The target is a YfbR-like 5'-deoxynucleotidase from Enterobacterales. Its binding site is a mostly helical surface of aliphatic side chains and tyrosines, with some polar and loop residues.

Target sequence: MSNSNFGFLALALRQRLIKRWSLMHSVQPESVLEHSAVVTLLSYLAGNIAIQQGKSVDLAVMLAHASLHDAAEVLCSDVVTPVKKANAVLQREFERLEKAAEDKLIQTLPEELQDAVAIAFAPGGYEQSLVKACDTYSAYIKLNRPGNPGD

Starting minibinder, 75 residues: MTLAELRDLMLKKAKEAKSVEEYYIKLLIFFLVFLVQFPEKKDDDEVTDEEAKEALSIAENLINKSIEQYKKLNQ

A model of the two together, with the target as the first chain:
């Protein structure tokens, strides 16, 4: 792979510029990129525990999903969860917008990488469910941060 | 019980730790096992007594091993 900067990479790194508006009451600001890193760390640990308990887990796909799951926000803005889930119609329309944004991001990649990234955006199965669970509960697991145990 | 009630029970058990280090080990492992066992459930969803016992057993086994390893590193 060349050392040239991909259009995808330049867009995805803009995640560090998007501040999350979290109703889960974070005391410190958190960028979308920082959030994704936390979810990826949780997913790695949870995935390895699942494997040790005998579950079949594709860690590579799961971690790719965790790292990329919010990348579409660089194109379609961060919308807080209560707004996204206000009713079923709104939820479906935000999902459609996110899918379209993901498709746009994929198109900024060399063709040789497009299929793998497409799978990472939507792997399905246990991997996708576990990442979603990690994502949902990441704010609740504040004491995973060094030096600050929380309440 | 609900999923939220199981999460609160796990937190209560972690708070019984006798040191800050054991608290962190317990809390991390309880939550990781919680995520592994119930990734598709929501807070109001039901968890059977059997499911709760299994999750607690898995977590406590991992916790005990991790505390033992931590104590060896600090000898």
């Amino acid at each position: 792979m060349s050392n040239s900067n991909f259009g995808f990479l330049a867009l995805a790194l803009r995640q560090r510029l998007i501040k999350r508006w979290s109703l889960m009451h974070s005391v410190q600001p958190e960028s979308v990129l920082e959030h994704s890193a936390v979810v990826t760390l949780l997913s790695y640990l949870a995935g390895n525990i699942a494997i040790q308990q005998g579950k079949s887990v594709d860690l590579a796909v799961m971690l790719a999903h965790a790292s990329l799951h919010d990348a579409a926000e660089v194109l379609c803005s961060d919308v807080v969860t209560p707004v996204k889930k206000a009713n079923a119609v709104l939820q479906r329309e935000f999902e459609r917008l996110e899918k379209a944004a993901e498709d746009k991001l994929i198109q900024t990649l060399p063709e040789e990488l497009q299929d793998a990234v497409a799978i990472a955006f939507a792997p399905g199965g246990y991997e996708q469910s576990l990442v979603k669970a990690c994502d949902t509960y990441s704010a609740y697991i504040k004491l995973n941060r060094p030096g600050n145990p929380g309440d | 019980m609900t999923l939220a009630e199981l999460r609160d029970l796990m937190l209560k058990k972690a708070k019984e730790a006798k040191s800050v280090e054991e608290y962190y080990i317990k809390l991390l492992i309880f939550f990781l096992v919680f995520l592994v066992q119930f990734p598709e459930k929501k807070d109001d969803d039901e968890v059977t007594d059997e499911e709760a016992k299994e999750a607690l057993s898995i977590a406590e086994n991992l916790i005990n091993k991790s505390i033992e390893q931590y104590k060896k590193l600090n000898q």

At the start, binder helix 2 lays L32 and V36 against the target helix bearing A46 and I49, and F31, F34 and L35 against the stretch from target A133 to I141. All structures and binding outcomes here come from computation, not measurement.

Binder Y24, in helix 2, has no steady contact with the target. What does the swap Y24F do?

Prediction: It ranks worse than the start, which remains the working design. The new design cannot be placed on the target with confidence, so contacts do not explain the cost of removing the hydroxyl.

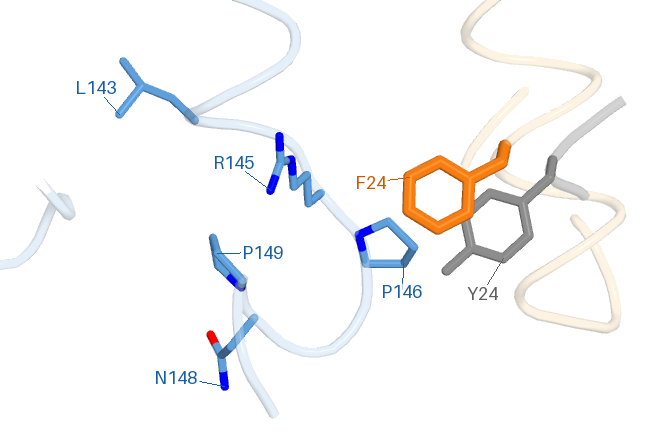
Y24F near target R145, P146 and N148, with the old side chain gray, the new one orange and target residues blue. Dashes in these pictures mark polar contacts in a single prediction; a bond that most other predictions lack is treated as absent in the text.

What if Y24V replaces the same unengaged tyrosine with a small, branched side chain?

Prediction: This is predicted to impair binding, and Y24 stays. Again the modelled arrangement is too uncertain to supply a reason.

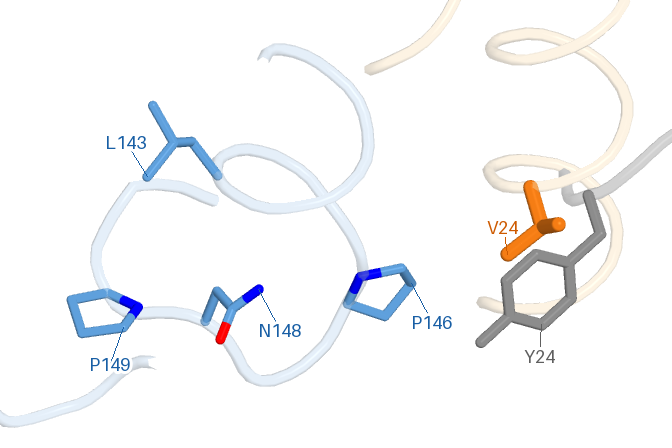
Y24V with target L143, P146, N148 and P149.

Binder L28, in helix 2, only grazes target L45. How does the more polar L28H compare?

Prediction: The modelled interaction gets stronger, and L28H enters the working design. H28 rests against target I141. Binder F31 trades I141 for target Y137, while binder R7 leaves Y137 and Y140. Position 28 may be more useful engaging the I141 side of the site than brushing L45.

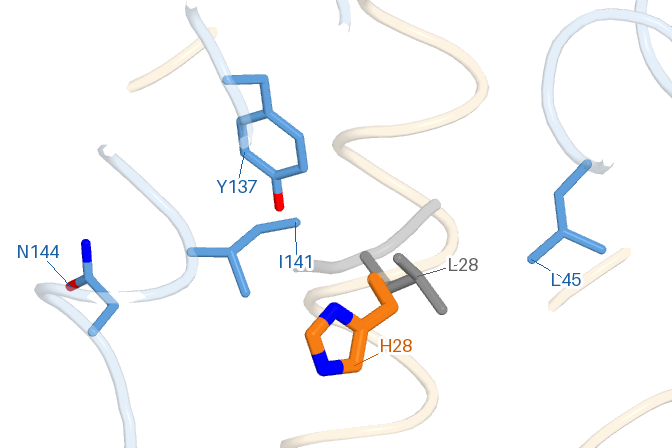
L28H with target L45, Y137, I141 and N144.

In helix 2, L35 lies against target A133, C134 and Y137. What follows from trimming it with L35A?

Prediction: L35A is predicted to improve binding and is carried forward. Alanine keeps A133 and Y137 but no longer reaches C134. Binder R7 regains target Y140, binder L27 meets I141, and binder Y23 hydrogen-bonds to the backbone of target N144, although binder I58 loses target Q53. A smaller side chain plausibly lets helix 2 settle better along the target.

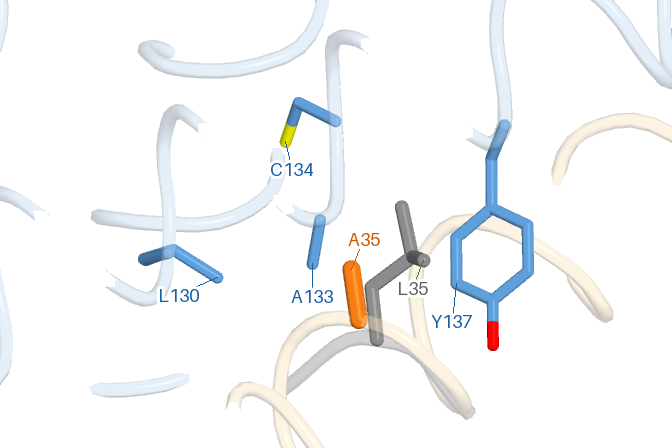
L35A with target L130, A133, C134 and Y137.

Binder Y24 now leans on target loop residues R145 and P146. How does a design with the shorter amide of Y24N fare?

Prediction: It ranks about the same, and the working design keeps Y24. N24 only skims P146, which suggests that the ring's packing on this loop adds little.

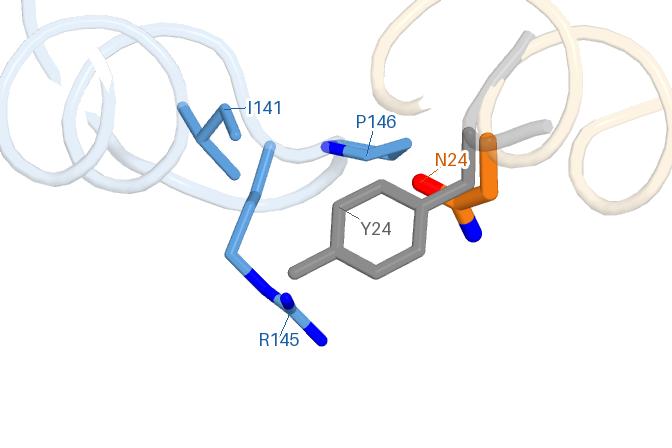
Y24N with target I141, R145 and P146.

F31, in helix 2, contacts target Y137, Y140 and I141. What happens when F31I makes it aliphatic?

Prediction: The swap is predicted to be tolerated but is not adopted. Isoleucine touches the same residues. Binder R7 picks up Y137, while binder L27 loses I141 and N144. This patch appears to accept a hydrophobic partner without a ring.

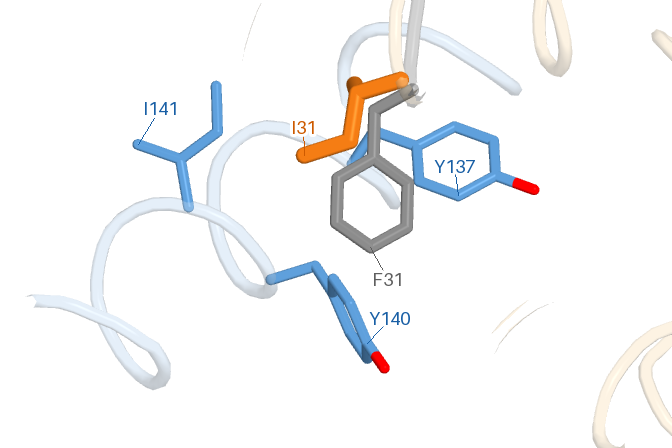
F31I with target Y137, Y140 and I141.

V36, in helix 2, sits against target A46, I49 and A50, and its backbone hydrogen-bonds to target Y126. What is the effect of V36A?

Prediction: Modelled binding is essentially unchanged, so V36 stays. Alanine preserves those contacts, which probably explains the tolerance. Elsewhere, gains such as a hydrogen bond from binder R7 to target Y140 come with losses such as the one from binder E40 to target S129.

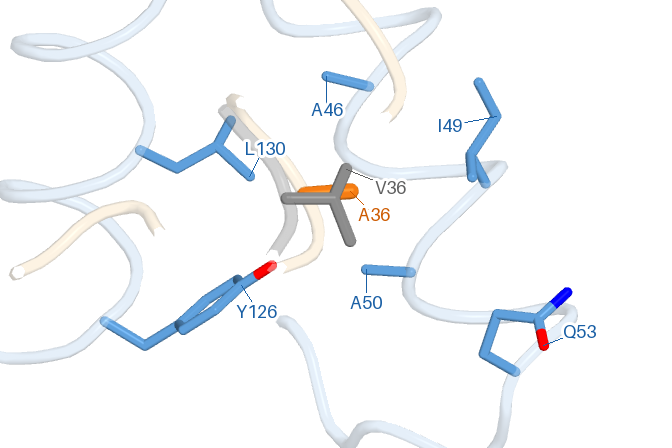
V36A with target A46, I49, A50 and Y126.

With binder Y24 resting on target R145 and P146, what does Y24F do in the present working design?

Prediction: This time the ranking holds level, and the swap is set aside. Phenylalanine covers the same loop residues, while target Q53 exchanges a hydrogen bond with binder Q37 for contact with binder I58. The same swap ranked worse at the start, so its effect evidently depends on the rest of the binder.

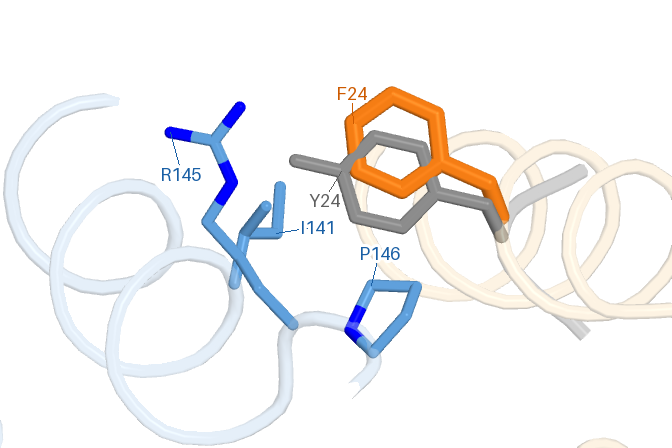
Y24F with target I141, R145 and P146.

F34, in helix 2, has target Y137 as its partner. How does F34L rank?

Prediction: It ranks better and joins the working design. Leucine also lies against Y137, and no other contact changes. It may fit more comfortably beside the tyrosine, but the contacts do not explain the gain.

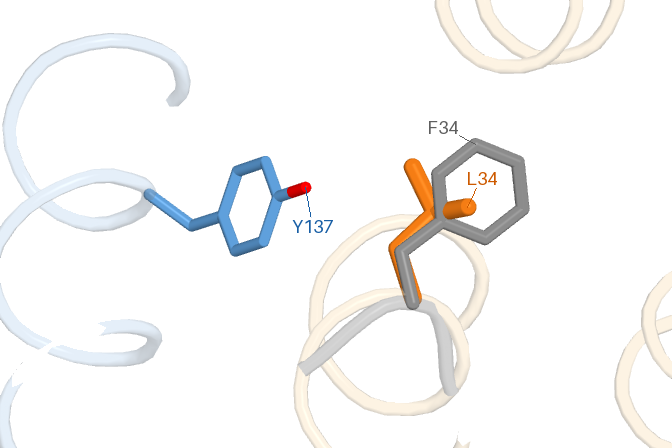
F34L beside target Y137.

K12, in helix 1, has no lasting target contact. In helix 2, Y24 touches target R145 and P146, and H28 touches I141. What comes of K12Q+Y24N+H28D?

Prediction: The combination is predicted to be advantageous, and all three swaps are kept. D28 forms a salt bridge with target R145, N24 hydrogen-bonds to it, and binder L27 now lies against it. Binder R7 gains a hydrogen bond to target Y140, while Q12 remains unengaged. Offering the positive arginine a carboxylate and an amide is the likely benefit, though no single swap can take the credit. Y24N alone was neutral in an earlier design.

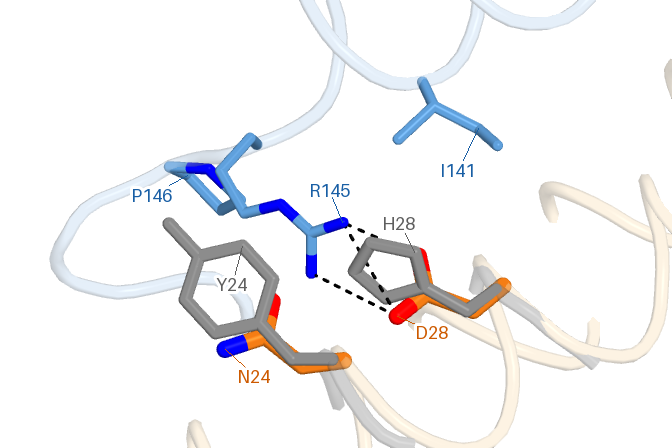
Y24N+H28D with target I141, R145 and P146.

E40, in the loop after helix 2, touches target S129 and hydrogen-bonds to it. What does the rigid ring of E40P do here?

Prediction: The modelled interaction is about as strong as before, and E40 is retained. Proline hardly reaches S129 and makes no hydrogen bond to it. That bond may be worth little because water can satisfy both partners.

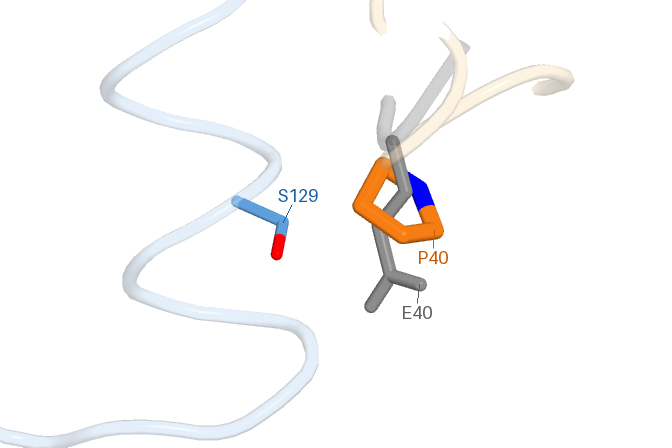
E40P beside target S129.

Y23, in helix 2, hydrogen-bonds to the backbone of target N144 and rests on P146. What if Y23D puts an acid there?

Prediction: The modelled interaction gets weaker, so Y23 stays. D23 finds no steady partner. Binder L11 also loses N144, and binder N24 and L27 lose R145. Aspartate is probably too short to replace a tyrosine that helps hold this region against the target loop.

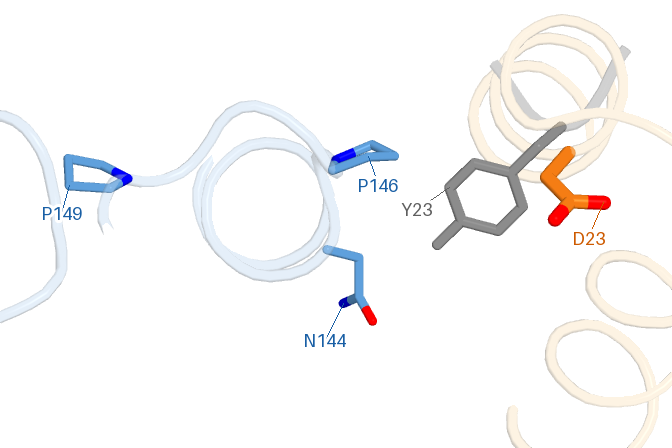
Y23D with target N144, P146 and P149.

Binder F31 still contacts target Y137, Y140 and I141. How does F31L compare?

Prediction: The two designs rank alike, and F31 remains. Leucine reaches the same patch, although binder L11 parts from N144 and binder L27 from I141. As with isoleucine, nonpolar bulk seems sufficient.

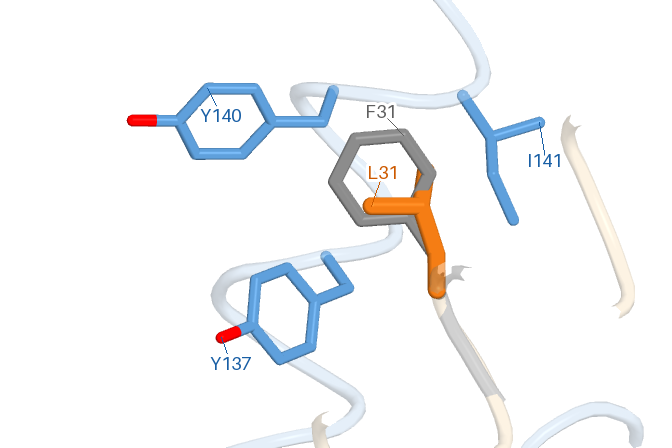
F31L with target Y137, Y140 and I141.

Binder L34 lies against target Y137. What results from shortening it with L34V?

Prediction: Valine is predicted to be tolerated, without displacing leucine from the working design. It keeps the Y137 contact, and binder R7 now touches that ring too. Either aliphatic residue apparently gives the tyrosine a suitable surface.

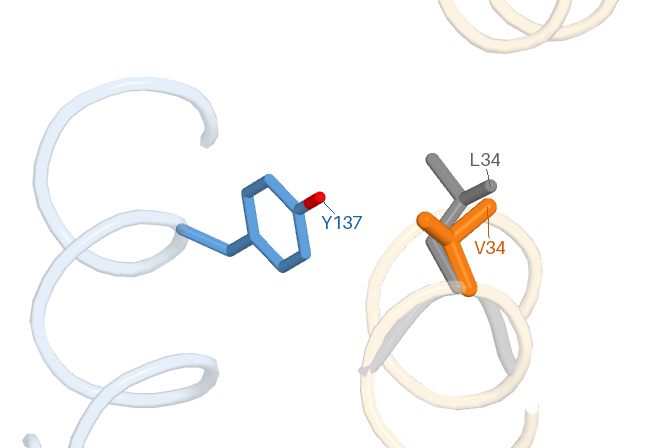
L34V beside target Y137.

What happens when F31Y adds a hydroxyl to the binder ring facing target Y137, Y140 and I141?

Prediction: Computed binding scarcely moves, and the swap is not kept. Y31 retains the packing and adds a hydrogen bond to target N144, while binder L27 loses I141 and R145. Those losses, or the cost of stripping water from the hydroxyl, may offset the new bond.

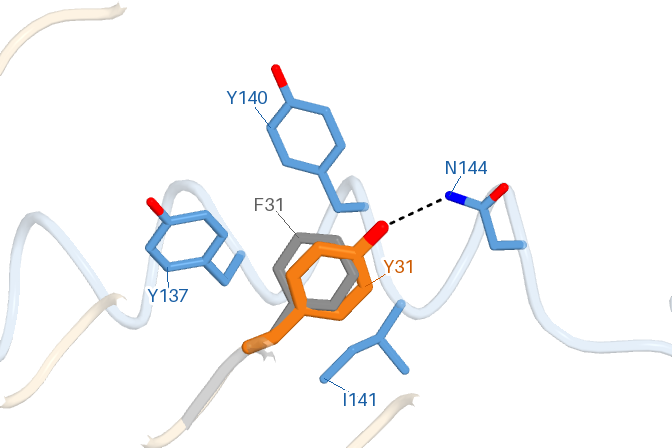
F31Y with target Y137, Y140, I141 and N144.

L11, in helix 1, touches target N144. In helix 2, L27 meets target I141, N144 and R145, and A35 meets A133 and Y137. How does L11T+L27A+A35M fare?

Prediction: It is predicted to be severely damaging, and the working design stands. T11 has no stable contact, and A27 merely brushes N144. M35 keeps A133 and Y137 and reaches C134, as leucine once did. Binder N24 loses its bond to R145, and binder L32 loses target L42. Binder Y23 still bonds to N144, but no longer to its backbone, and binder R7 gains packing and a hydrogen bond with Y137. Lost packing at 11 and 27 and renewed bulk at 35 could each contribute, but their effects cannot be separated.

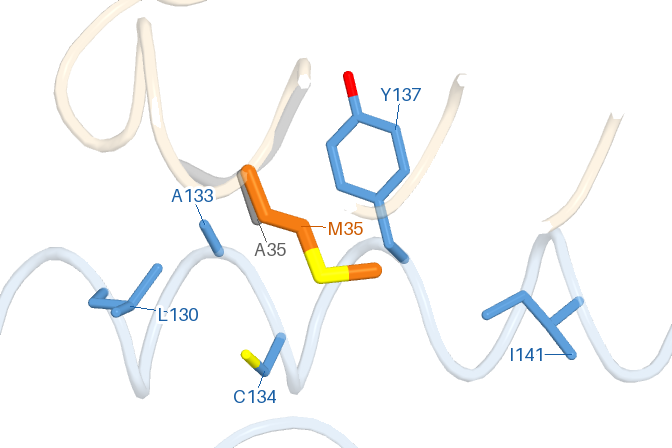
A35M with target A133, C134 and Y137.

How does the design respond when F31V sets a much smaller side chain against target Y137, Y140 and I141?

Prediction: It ranks on a par with the working design, which keeps F31. Even valine reaches the whole patch. Binder L27 shifts from I141 and R145 to Y140, and binder R7 loses its hydrogen bond to Y140. Exact size seems to matter little at position 31.

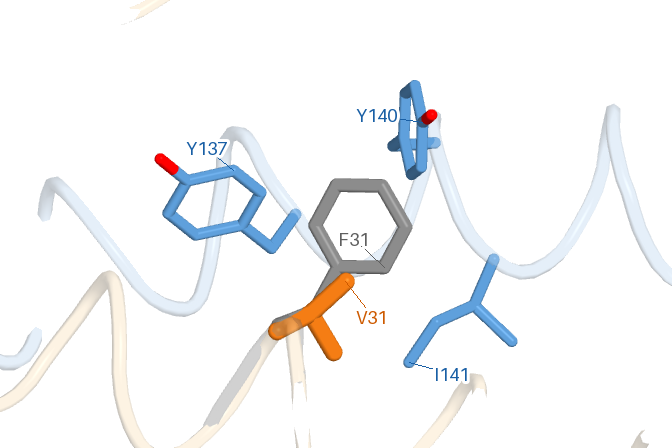
F31V with target Y137, Y140 and I141.

R7, in helix 1, lies along target Y140 and hydrogen-bonds to it. What does the uncharged aromatic of R7Y change?

Prediction: Little difference in binding is predicted, and R7 stays. Y7 keeps the packing without the hydrogen bond. Binder D43 bonds to Y140 instead, perhaps compensating, while binder E40 loses its packing against target S129.

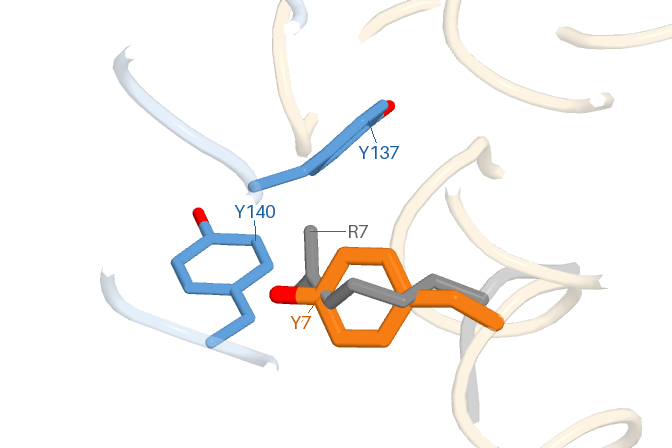
R7Y with target Y137 and Y140.

D43, in the loop after helix 2, makes only glancing contact with target Y140. What about the longer, neutral side chain of D43Q?

Prediction: The swap is predicted to be neutral and is left out. Q43 hydrogen-bonds to target Y137, but binder E40 lets go of target S129. One polar loop contact appears to be traded for another.

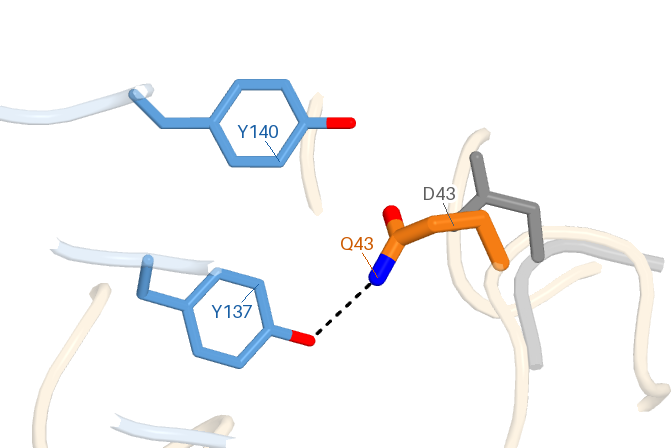
D43Q with target Y137 and Y140.

The best design overall carries K12Q+Y24N+L28D+F34L+L35A relative to the start. It ranks far better than the start, and its interface is predicted with confidence.

Final sequence: MTLAELRDLMLQKAKEAKSVEEYNIKLDIFFLVLAVQFPEKKDDDEVTDEEAKEALSIAENLINKSIEQYKKLNQ

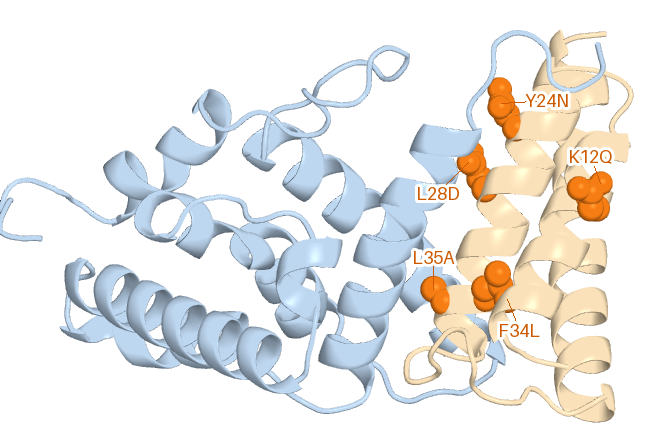
The whole final complex, with the target pale blue, the binder pale orange and side chains that differ from the start as orange spheres.

Against this target, the predictions favor a binder helix with a hydrophobic face of moderate bulk. Binder L32 and V36 cover the surface around target A46 and I49, and alanine also serves at 36. Binder positions 31, 34 and 35 gather around target Y137. Position 31 accepts phenylalanine, tyrosine, leucine, isoleucine or valine. Position 34 does better with leucine than phenylalanine, with valine a match for leucine, and 35 does better with alanine than leucine.

Around target N144, R145 and P146, the predictions favor tyrosine at binder position 23 to reach the backbone, leucine at 27 for packing, and an amide at 24 together with an acid at 28 to meet the arginine. The polar contacts of binder positions 7, 40 and 43 look more negotiable. The changes they disfavor are replacing Y23 with a short acid and shrinking 11 and 27 while enlarging 35, as well as phenylalanine or valine at 24 in the starting sequence.